Refining a nanobody against a spore cortex-lytic protein

The target is a spore cortex-lytic protein from Bacillota: MSATGYIQVRAYTSAAQYPLKNVAIVITATDGTAVAMRLTDQSGKIAPIPIPVPPLAESQSPDPAERPYAVVNLYAHLAGYEQTEAENLQVFAGTTTVQNLEMIPLSELPDQWDQSVVYDTPPQNL

The starting nanobody, numbered sequentially like the target, is: QVQLVESGGGLVQAGASLRLSCAASGSFDGIIVYQVGWYRQAPGKQRELVAAILDLFGKTNYADSVKGRFTISRDRAKNMVYLQMNSLKPEDTAVYYCNFVSLRGYEESDSWGQGTQVTVSS

The predicted pose of the binder on its target:
Amino acid sequence: MSATGYIQVRAYTSAAQYPLKNVAIVITATDGTAVAMRLTDQSGKIAPIPIPVPPLAESQSPDPAERPYAVVNLYAHLAGYEQTEAENLQVFAGTTTVQNLEMIPLSELPDQWDQSVVYDTPPQNL
Amino acid sequence: QVQLVESGGGLVQAGASLRLSCAASGSFDGIIVYQVGWYRQAPGKQRELVAAILDLFGKTNYADSVKGRFTISRDRAKNMVYLQMNSLKPEDTAVYYCNFVSLRGYEESDSWGQGTQVTVSS
């Protein structure tokens, strides 16, 4: 019988840390299997996502070789923003793991910007 | 409401190629599809993920056993998902299932096809 932990997010813009509504939050297992999807509300939060985790008895083991938690990956998408991910989130039974997501607007390169050094290269595979 | 139909399976020799197709039809109203994929199940084994696309992210995942040989793709305009299978091996023998994972309102919803048999002889 598995226990349950939860994932909550706080999505906000990096510049002024304003909360972001309608960010698509997708949770997958480590093998890529989809677990859940939610959209953030006007405060940048989701309805907490329940995640099945090992029972608390197993998670109290002092042996670090035991996994006292479930591991998932989180992906965040909002049009006009860089895609954001948090890999290997640990979710413990009976707790809520809060993932803060600083969303970075896709750069608007004004026509007057003439220096490529101002801009870091984005990830290639998203 | 969403119906999935696989096609393109068959009997082939090792080293051959096959292309599986998955046609999606029915009503998508109020549905957000966020993952599409292919699973397979060999006799006496559990169903395993072969390849998937996280739709909103364009991110693909492949089982280690098929990396470099299989390619998943999607044609959103035609509601089609494809699996190009190259360099087929006898261990690829299985029933292949198309899967759409979606959110309708507040509830997760999965759609599965009936499956298409792929048999690879040595």
């Amino acid at each position: 019988m598995s226990a349950t932990g939860y994932i909550q997010v706080r999505a906000y813009t990096s510049a002024a840390q304003y909360p972001l509504k309608n960010v698509a939050i997708v949770i997958t297992a480590t093998d890529g299997t989809a677990v859940a999807m939610r959209l953030t509300d006007q405060s940048g939060k989701i309805a907490p996502i329940p995640i099945p985790v090992p029972p608390l008895a197993e998670s109290q083991s002092p042996d670090p070789a035991e996994r006292p938690y479930a591991v998932v990956n989180l992906y965040a998408h909002l049009a006009g923003y860089e895609q954001t991910e948090a890999e290997n989130l640990q979710v413990f039974a009976g707790t809520t793991t809060v993932q803060n997501l600083e969303m970075i607007p896709l750069s608007e390169l004004p026509d007057q910007w003439d220096q490529s050094v101002v801009y870091d290269t984005p990830p290639q595979n998203l | 409401q969403v119906q999935l139909v696989e096609s393109g399976g068959g009997l082939v020799q090792a080293g051959a190629s096959l292309r599986l197709s998955c046609a999606a039809s029915g009503s998508f109203d109020g549905i957000i599809v966020y993952q599409v994929g292919w699973y397979r199940q060999a006799p006496g084994k559990q169903r395993e993920l072969v390849a998937a696309i996280l739709d909103l992210f364009g991110k693909t995942n492949y089982a280690d056993s098929v990396k470099g040989r299989f390619t998943i793709s999607r044609d959103r305009a035609k509601n089609m998902v494809y699996l190009q299978m190259n360099s087929l091996k006898p261990e690829d023998t299985a029933v292949y299932y198309c899967n759409f994972v979606s959110l309708r309102g507040y509830e997760e919803s999965d759609s599965w096809g009936q499956g298409t048999q792929v048999t690879v002889s040595s």

Every structure and binding outcome here comes from a computer prediction, and none has been measured.

What happens if we change the binder's isoleucine 32 to phenylalanine and phenylalanine 57 to tyrosine? Ile32, in the CDR1 loop, rests on the target's Met37, while Phe57, in CDR2, lies against its Val26, Tyr75, Ala76, His77 and Gln83. Computed binding goes down sharply, and the variant has no dependable docked position. The larger residue at 32 or the added hydroxyl at 57 may fit poorly. The starting design remains the running best.

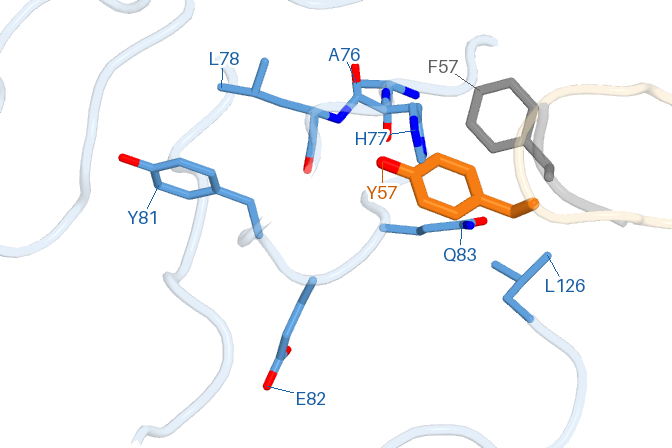
Phenylalanine 57 to tyrosine, overlaid on the earlier pose near the target's Ala76, His77 and Gln83, with the old side chain gray, the new one orange and target residues blue. Throughout, dashed lines are the polar contacts of just the one model drawn; the text goes by what most predictions agree on, which may be fewer bonds.

How about leucine 54 to phenylalanine with phenylalanine 57 to serine? The binder's Leu54, also in CDR2, touches the target's Thr28 and shares Tyr75 with Phe57. This variant ranks far lower, with no reliable placement on the target. Serine is too small to cover what the ring covered, and a new ring at 54 apparently cannot stand in for it.

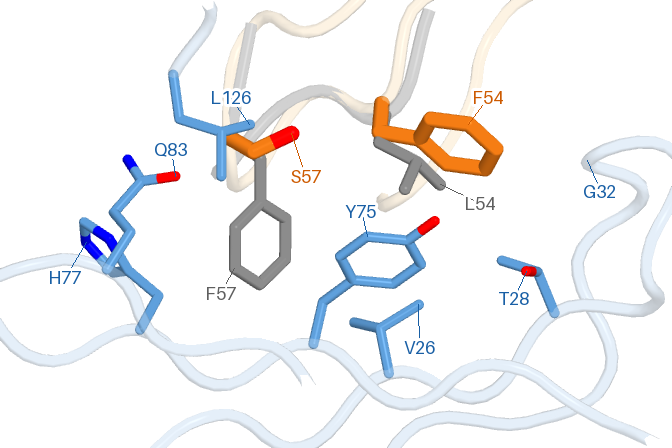
Leucine 54 to phenylalanine and phenylalanine 57 to serine, overlaid on the earlier pose by the target's Val26, Thr28 and Tyr75.

What do leucine 103 to asparagine and glutamate 108 to aspartate do in CDR3? Leu103 leans on the target's Met37. Glu108 touches its Ala36, hydrogen bonds to the Met37 backbone and forms a salt bridge with Arg38. Predicted affinity increases, making this the running best. Asn103 still touches Met37 and now hydrogen bonds to its backbone, Asp108 keeps all of glutamate's contacts, and the binder's Tyr106 gains a backbone hydrogen bond with Arg38. Short polar side chains probably suit the exposed backbone of this target strand.

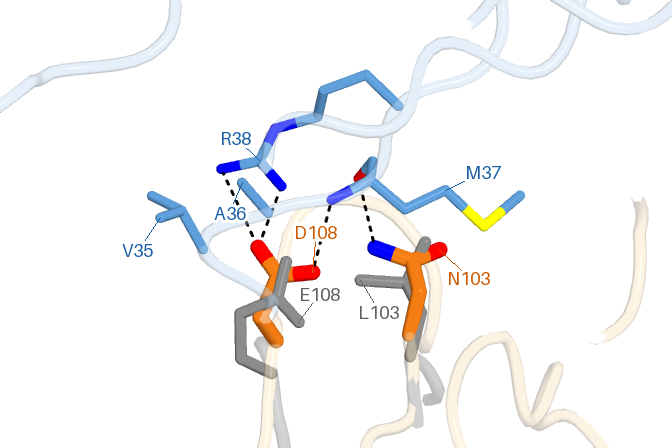
Leucine 103 to asparagine and glutamate 108 to aspartate, beside the target's Ala36, Met37 and Arg38.

Where do phenylalanine 57 to leucine and aspartate 108 to glycine lead? Phe57 covers the target patch around Tyr75, and Asp108 holds its Met37 backbone and Arg38. The design ranks much lower and finds no convincing pose. Leucine is hydrophobic but lacks a flat ring, and glycine cannot form a salt bridge, so both sites may suffer.

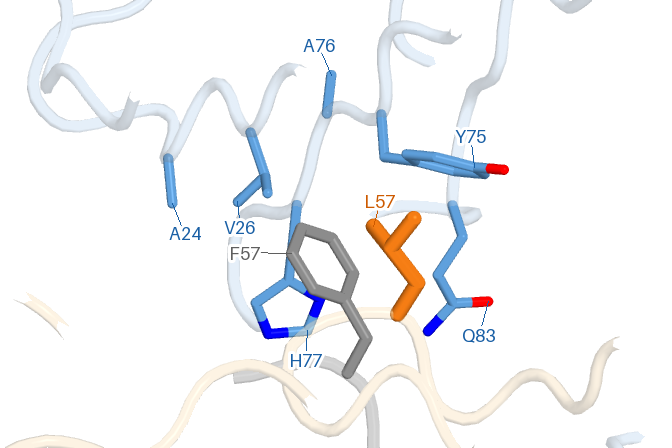
Phenylalanine 57 to leucine, near the target's Val26, Tyr75 and His77.

What comes of tyrosine 34 to leucine together with phenylalanine 57 to tyrosine? The binder's Tyr34, in CDR1, spans the target's Val26, Ala34, Ala36 and Met37, and Phe57 shares Val26 with it. Predicted affinity decreases steeply, leaving the binding geometry uncertain. Tyrosine at 57 has now appeared in two large drops, which casts suspicion on its hydroxyl, though losing the ring at 34 could matter as much.

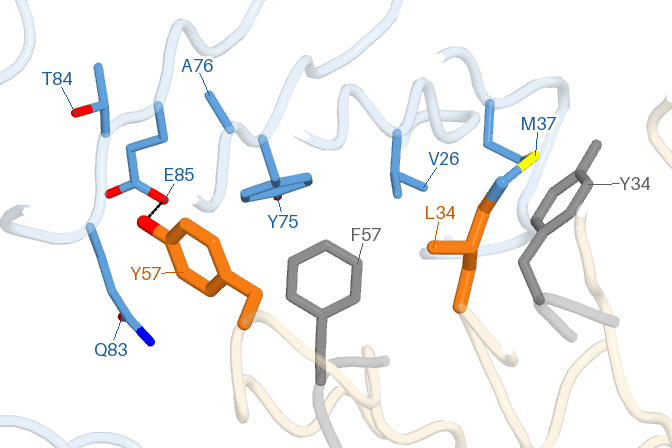
Tyrosine 34 to leucine and phenylalanine 57 to tyrosine, with the target's Val26, Met37 and Tyr75.

And phenylalanine 57 to valine with tyrosine 106 to isoleucine? Phe57 sits against the target's Tyr75 to His77, while Tyr106 in CDR3 touches its Ala47 and has the backbone bond with Arg38. Computed binding goes down a long way, and no trustworthy complex emerges. Valine is probably too short to span the patch, although the change at 106 may contribute.

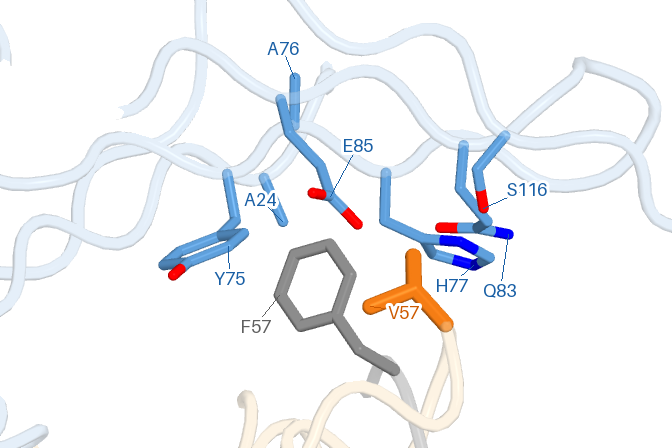
Phenylalanine 57 to valine, by the target's Tyr75, Ala76 and His77.

How does the binder respond to glutamine 35 to methionine and aspartate 108 to alanine? Gln35, in CDR1, touches the target's Ala34 and hydrogen bonds to the backbone of its Gly32 and Ala34. Asp108 supplies the salt bridge to Arg38. The pair ranks lower, and the nanobody shifts. Met35 touches the target's Ala34 and Met37, and Ala108 only Met37, with the polar bonds gone. The binder's Ile32 slides from Met37 to Leu39, while its Tyr34 trades the target's Ala34 and Ala36 for Ala24 and Leu39. The lost bonds likely helped keep the loops aligned.

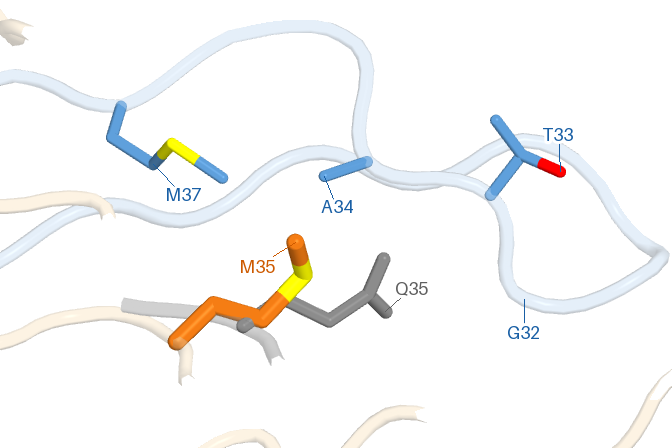
Glutamine 35 to methionine, alongside the target's Gly32, Ala34 and Met37.

What follows from leucine 54 to serine and asparagine 103 to tyrosine? Leu54 meets the target's Thr28 and Tyr75, and Asn103 bonds to its Met37 backbone. Predicted affinity decreases. Ser54 makes no lasting contact. Tyr103 spreads over the target's Met37, Arg38 and Leu39, but the hydrogen bond at 103 disappears, as does the one from the binder's Tyr106. The wider coverage seems not to repay these losses.

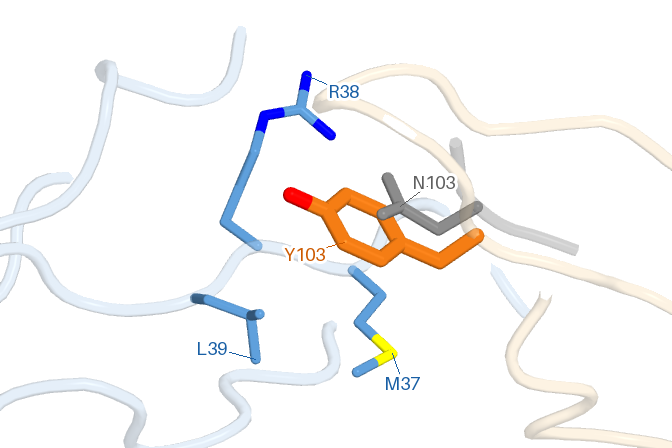
Asparagine 103 to tyrosine, next to the target's Met37, Arg38 and Leu39.

What if leucine 54 to serine comes with asparagine 61 to serine instead? Near Leu54's contact with the target's Thr28, Asn61 in CDR2 hydrogen bonds to the backbone of its Asp31. Computed binding goes down. Ser54 again loses touch, and Ser61 only grazes the target's Asp31 and Gly32. The binder's Lys59 gains a hydrogen bond to Tyr75 and a salt bridge to Glu87, without rescuing the design. Both serines are probably too short.

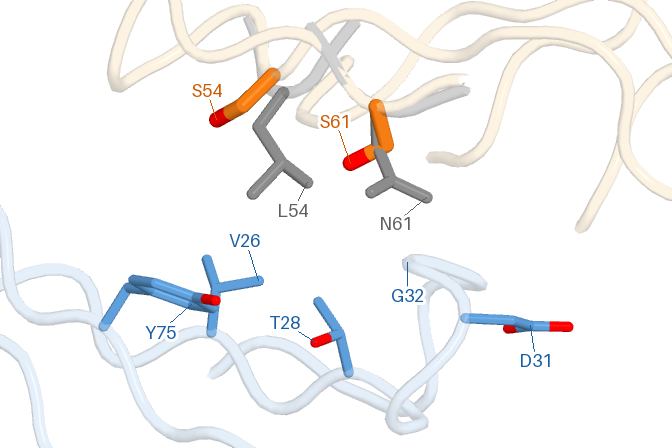
Leucine 54 to serine and asparagine 61 to serine, near the target's Thr28, Asp31 and Tyr75.

How do leucine 56 to tyrosine and lysine 59 to phenylalanine fare in CDR2? In the running best, Leu56 touches the target's Met37, and Lys59 lies along its Tyr75 with a salt bridge to Glu85. This combination ranks lower. Tyr56 reaches the target's Ala24, Met37 and His77 and makes a backbone hydrogen bond with His77. Phe59 keeps Tyr75 but has no charge to offer Glu85, a loss that may outweigh the new contacts.

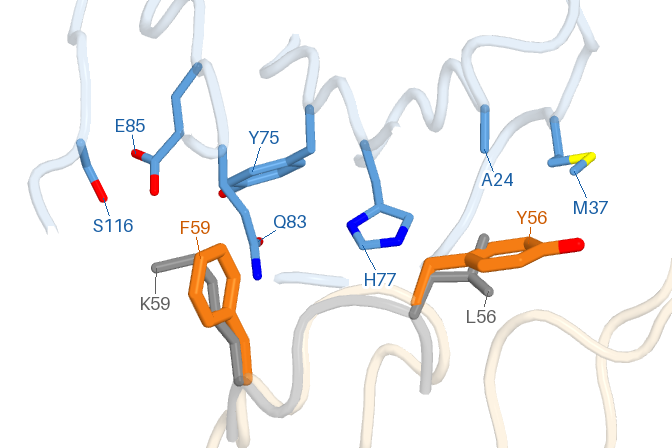
Leucine 56 to tyrosine and lysine 59 to phenylalanine, among the target's Met37, Tyr75, His77 and Glu85.

What is the effect of leucine 56 to arginine plus aspartate 108 to isoleucine? Leu56 rests on the target's Met37, and Asp108 pairs with the neighboring Arg38. Predicted affinity decreases greatly, and the nanobody cannot be placed with confidence. A charge beside a hydrophobic residue and a hydrophobic group beside a charge are both plausible mismatches.

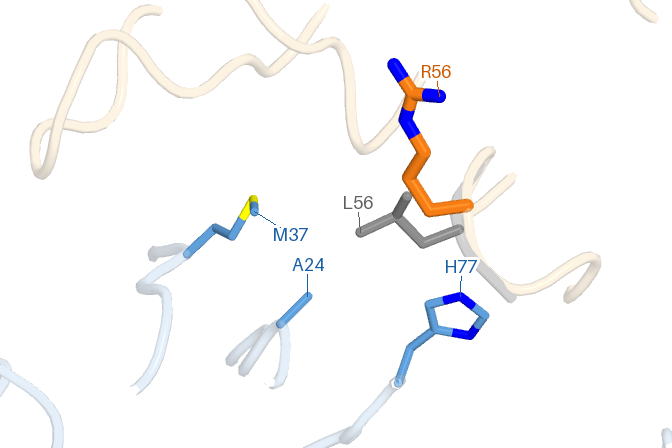
Leucine 56 to arginine, overlaid on the earlier pose near the target's Ala24, Met37 and His77.

What about tyrosine 34 to phenylalanine and asparagine 103 back to leucine? Both binder residues touch the target's Met37, with Tyr34 also covering its Val26, Ala34 and Ala36, and Asn103 bonding to the backbone. Computed binding goes down and the pose moves. Phe34 keeps Val26 and Met37 but exchanges the target's Ala34 and Ala36 for Ala24. Leu103 touches Met37 without a hydrogen bond, and the binder's Tyr106 loses its bond with Arg38. This supports asparagine at 103, though the missing hydroxyl at 34 may share responsibility.

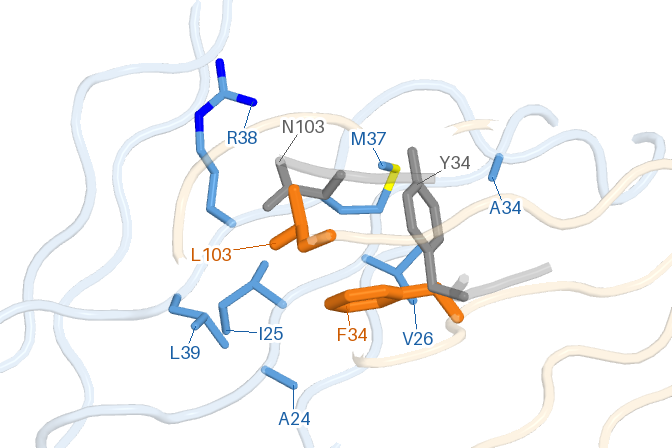
Tyrosine 34 to phenylalanine and asparagine 103 to leucine, with the target's Val26, Ala34 and Met37.

Where do leucine 54 to glycine and tyrosine 106 to methionine leave the design? Leu54 contacts the target's Thr28 and Tyr75, and Tyr106 its Arg38 and Ala47. It ranks far lower, with no settled binding mode. Glycine removes the side chain at 54 and may loosen CDR2, which would fit the serine results there, but methionine's share is unknown.

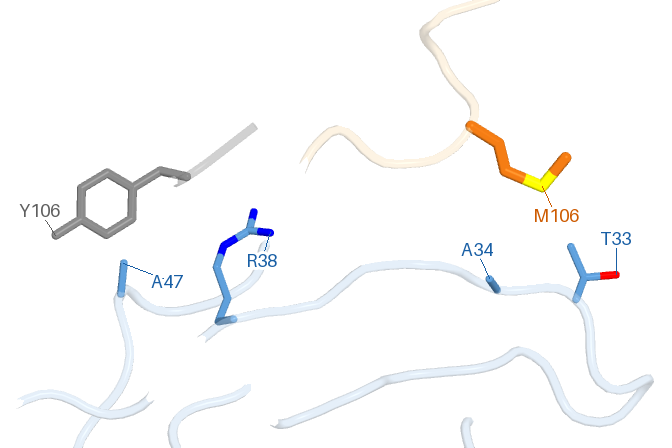
Tyrosine 106 to methionine, overlaid on the earlier pose by the target's Arg38 and Ala47.

How does phenylalanine 57 to glutamine work alongside tyrosine 106 to tryptophan? Phe57 stretches from the target's Val26 to Gln83, and Tyr106 sits at its Arg38 and Ala47. Computed binding goes down heavily, and the nanobody changes position. Gln57 retains only the target's Tyr75 and Gln83, while Trp106 has no consistent partner. A flexible, polar amide is probably a poor substitute for the ring at 57.

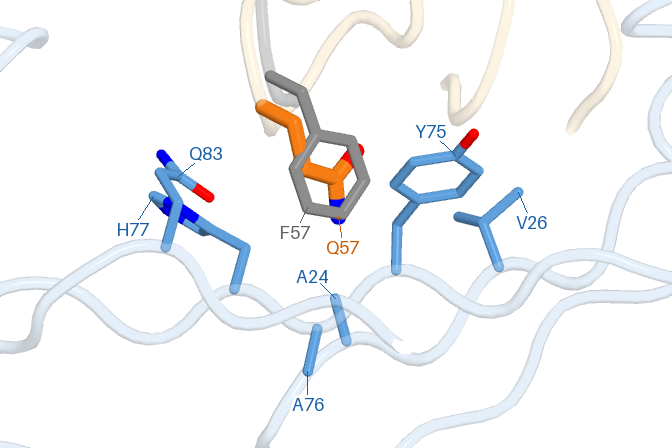
Phenylalanine 57 to glutamine, near the target's Val26, Tyr75 and Gln83.

What do valine 101 to lysine and tyrosine 106 to alanine bring to CDR3? Val101 touches the target's Ala34, and Tyr106 has its Ala47 contact and backbone bond with Arg38. The variant ranks higher and becomes the running best. Lys101 still touches Ala34, presumably through the hydrocarbon part of its side chain, and Ala106 just brushes Arg38. The contacts do not explain the gain, and neither change can be credited alone. Tyr106 is evidently dispensable here, suggesting that the earlier drops involving 106 owe more to the accompanying changes at 54 and 57.

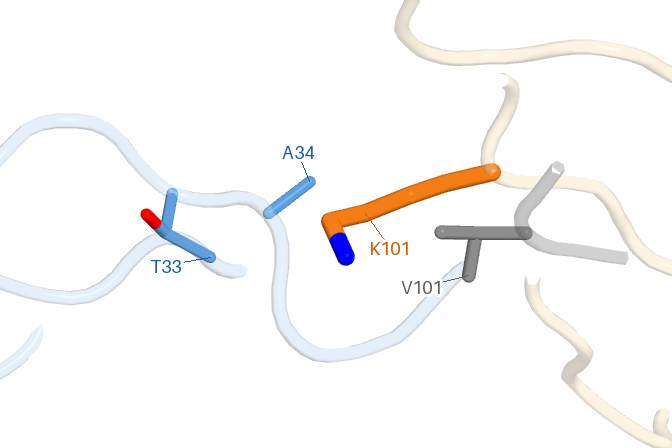
Valine 101 to lysine, beside the target's Thr33 and Ala34.

What happens with valine 33 to isoleucine in CDR1 and serine 109 to tyrosine in CDR3? Neither binder residue is in regular contact with the target. Predicted affinity stays about the same, so the running best stands. The pose shifts, but neither replacement finds a steady partner, which probably explains the indifference.

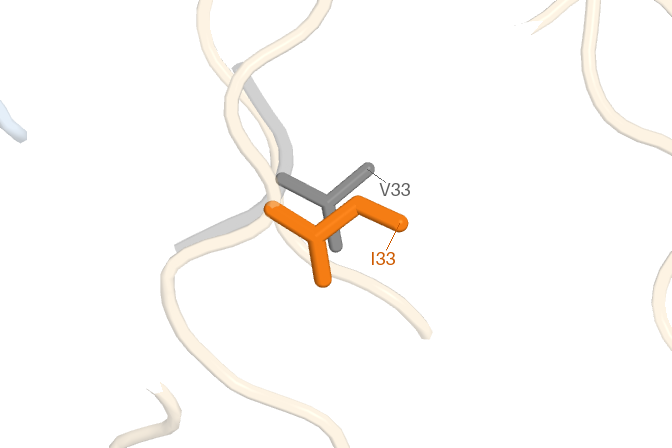
Valine 33 to isoleucine, with no target residue close enough to draw.

And if serine 109 to tyrosine is paired with alanine 106 to serine? Ser109 has no stable contact, and Ala106 only skims the target's Arg38. Computed binding is essentially unchanged, and the pair is not kept. Ser106 skims Arg38 as alanine did and Tyr109 stays unengaged, so the added hydroxyls seem to find little to do.

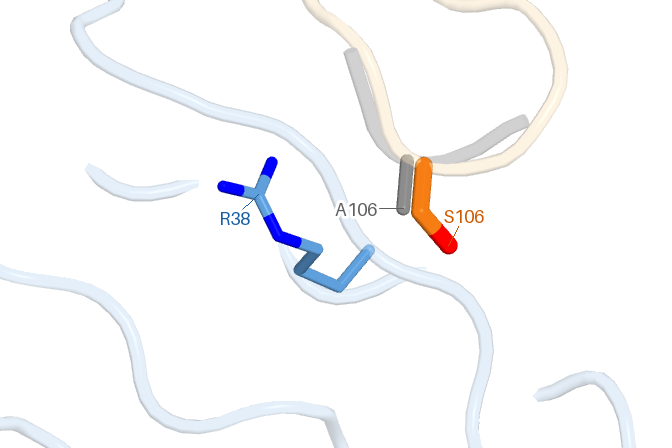
Alanine 106 to serine, near the target's Arg38.

What results from phenylalanine 28 to leucine with valine 33 to isoleucine? Both lie in the binder's CDR1 without a persistent target contact. The design ranks about level with the running best, which stays. The replacements also remain off the interface, where modest hydrophobic swaps would be expected to matter little.

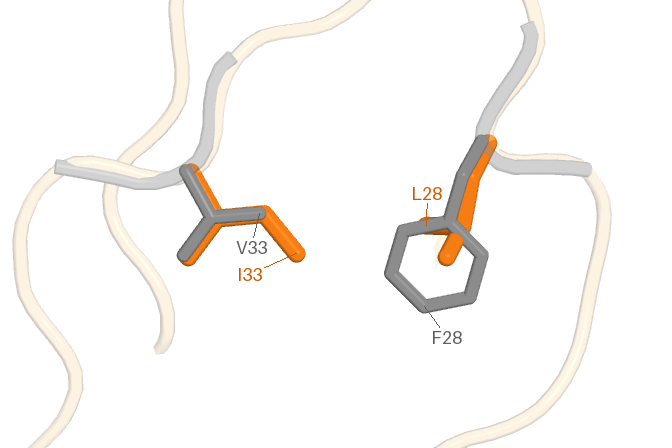
Phenylalanine 28 to leucine and valine 33 to isoleucine, with no target residue near enough to show.

The best design overall carries four changes from two steps, all in CDR3: valine 101 to lysine, leucine 103 to asparagine, tyrosine 106 to alanine and glutamate 108 to aspartate. It ranks far higher than the start, with a confidently predicted interface.

Its sequence is: QVQLVESGGGLVQAGASLRLSCAASGSFDGIIVYQVGWYRQAPGKQRELVAAILDLFGKTNYADSVKGRFTISRDRAKNMVYLQMNSLKPEDTAVYYCNFKSNRGAEDSDSWGQGTQVTVSS

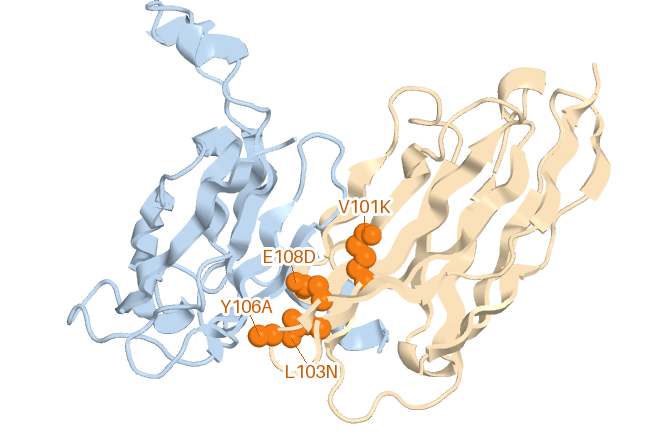
The whole final complex, with the target pale blue, the binder pale orange and side chains that differ from the start as orange spheres.

What does this target want from a binder? Since the changes came in pairs, each preference is an inference. The predictions favor hydrophobic coverage of the target's Val26, Thr28 and Tyr75 to His77, supplied by the binder's Phe57 and Leu54, with Leu56 and Lys59 alongside. Every variant replacing Phe57, even with tyrosine, ranks far lower, and every one replacing Leu54 also loses ground. The binder's Tyr34 and Ile32 cover the nearby target surface around Met37.

Along the target's Asp31 to Arg38, the predictions favor polar side chains that reach the backbone: the binder's Asn61 for Asp31, Gln35 for Gly32 and Ala34, and Asn103 and Asp108 for Met37, with Asp108 also pairing with Arg38. The framework residues Tyr39 and Leu49 add contacts to the target's Thr33 and Gly32. Lysine at binder position 101 is favored together with a small residue at 106, while 28, 33 and 109 tolerate the swaps tried. For predicted affinity, avoid replacing Phe57, shrinking Leu54, removing the acid at 108 or trading backbone hydrogen bonds for hydrophobic bulk.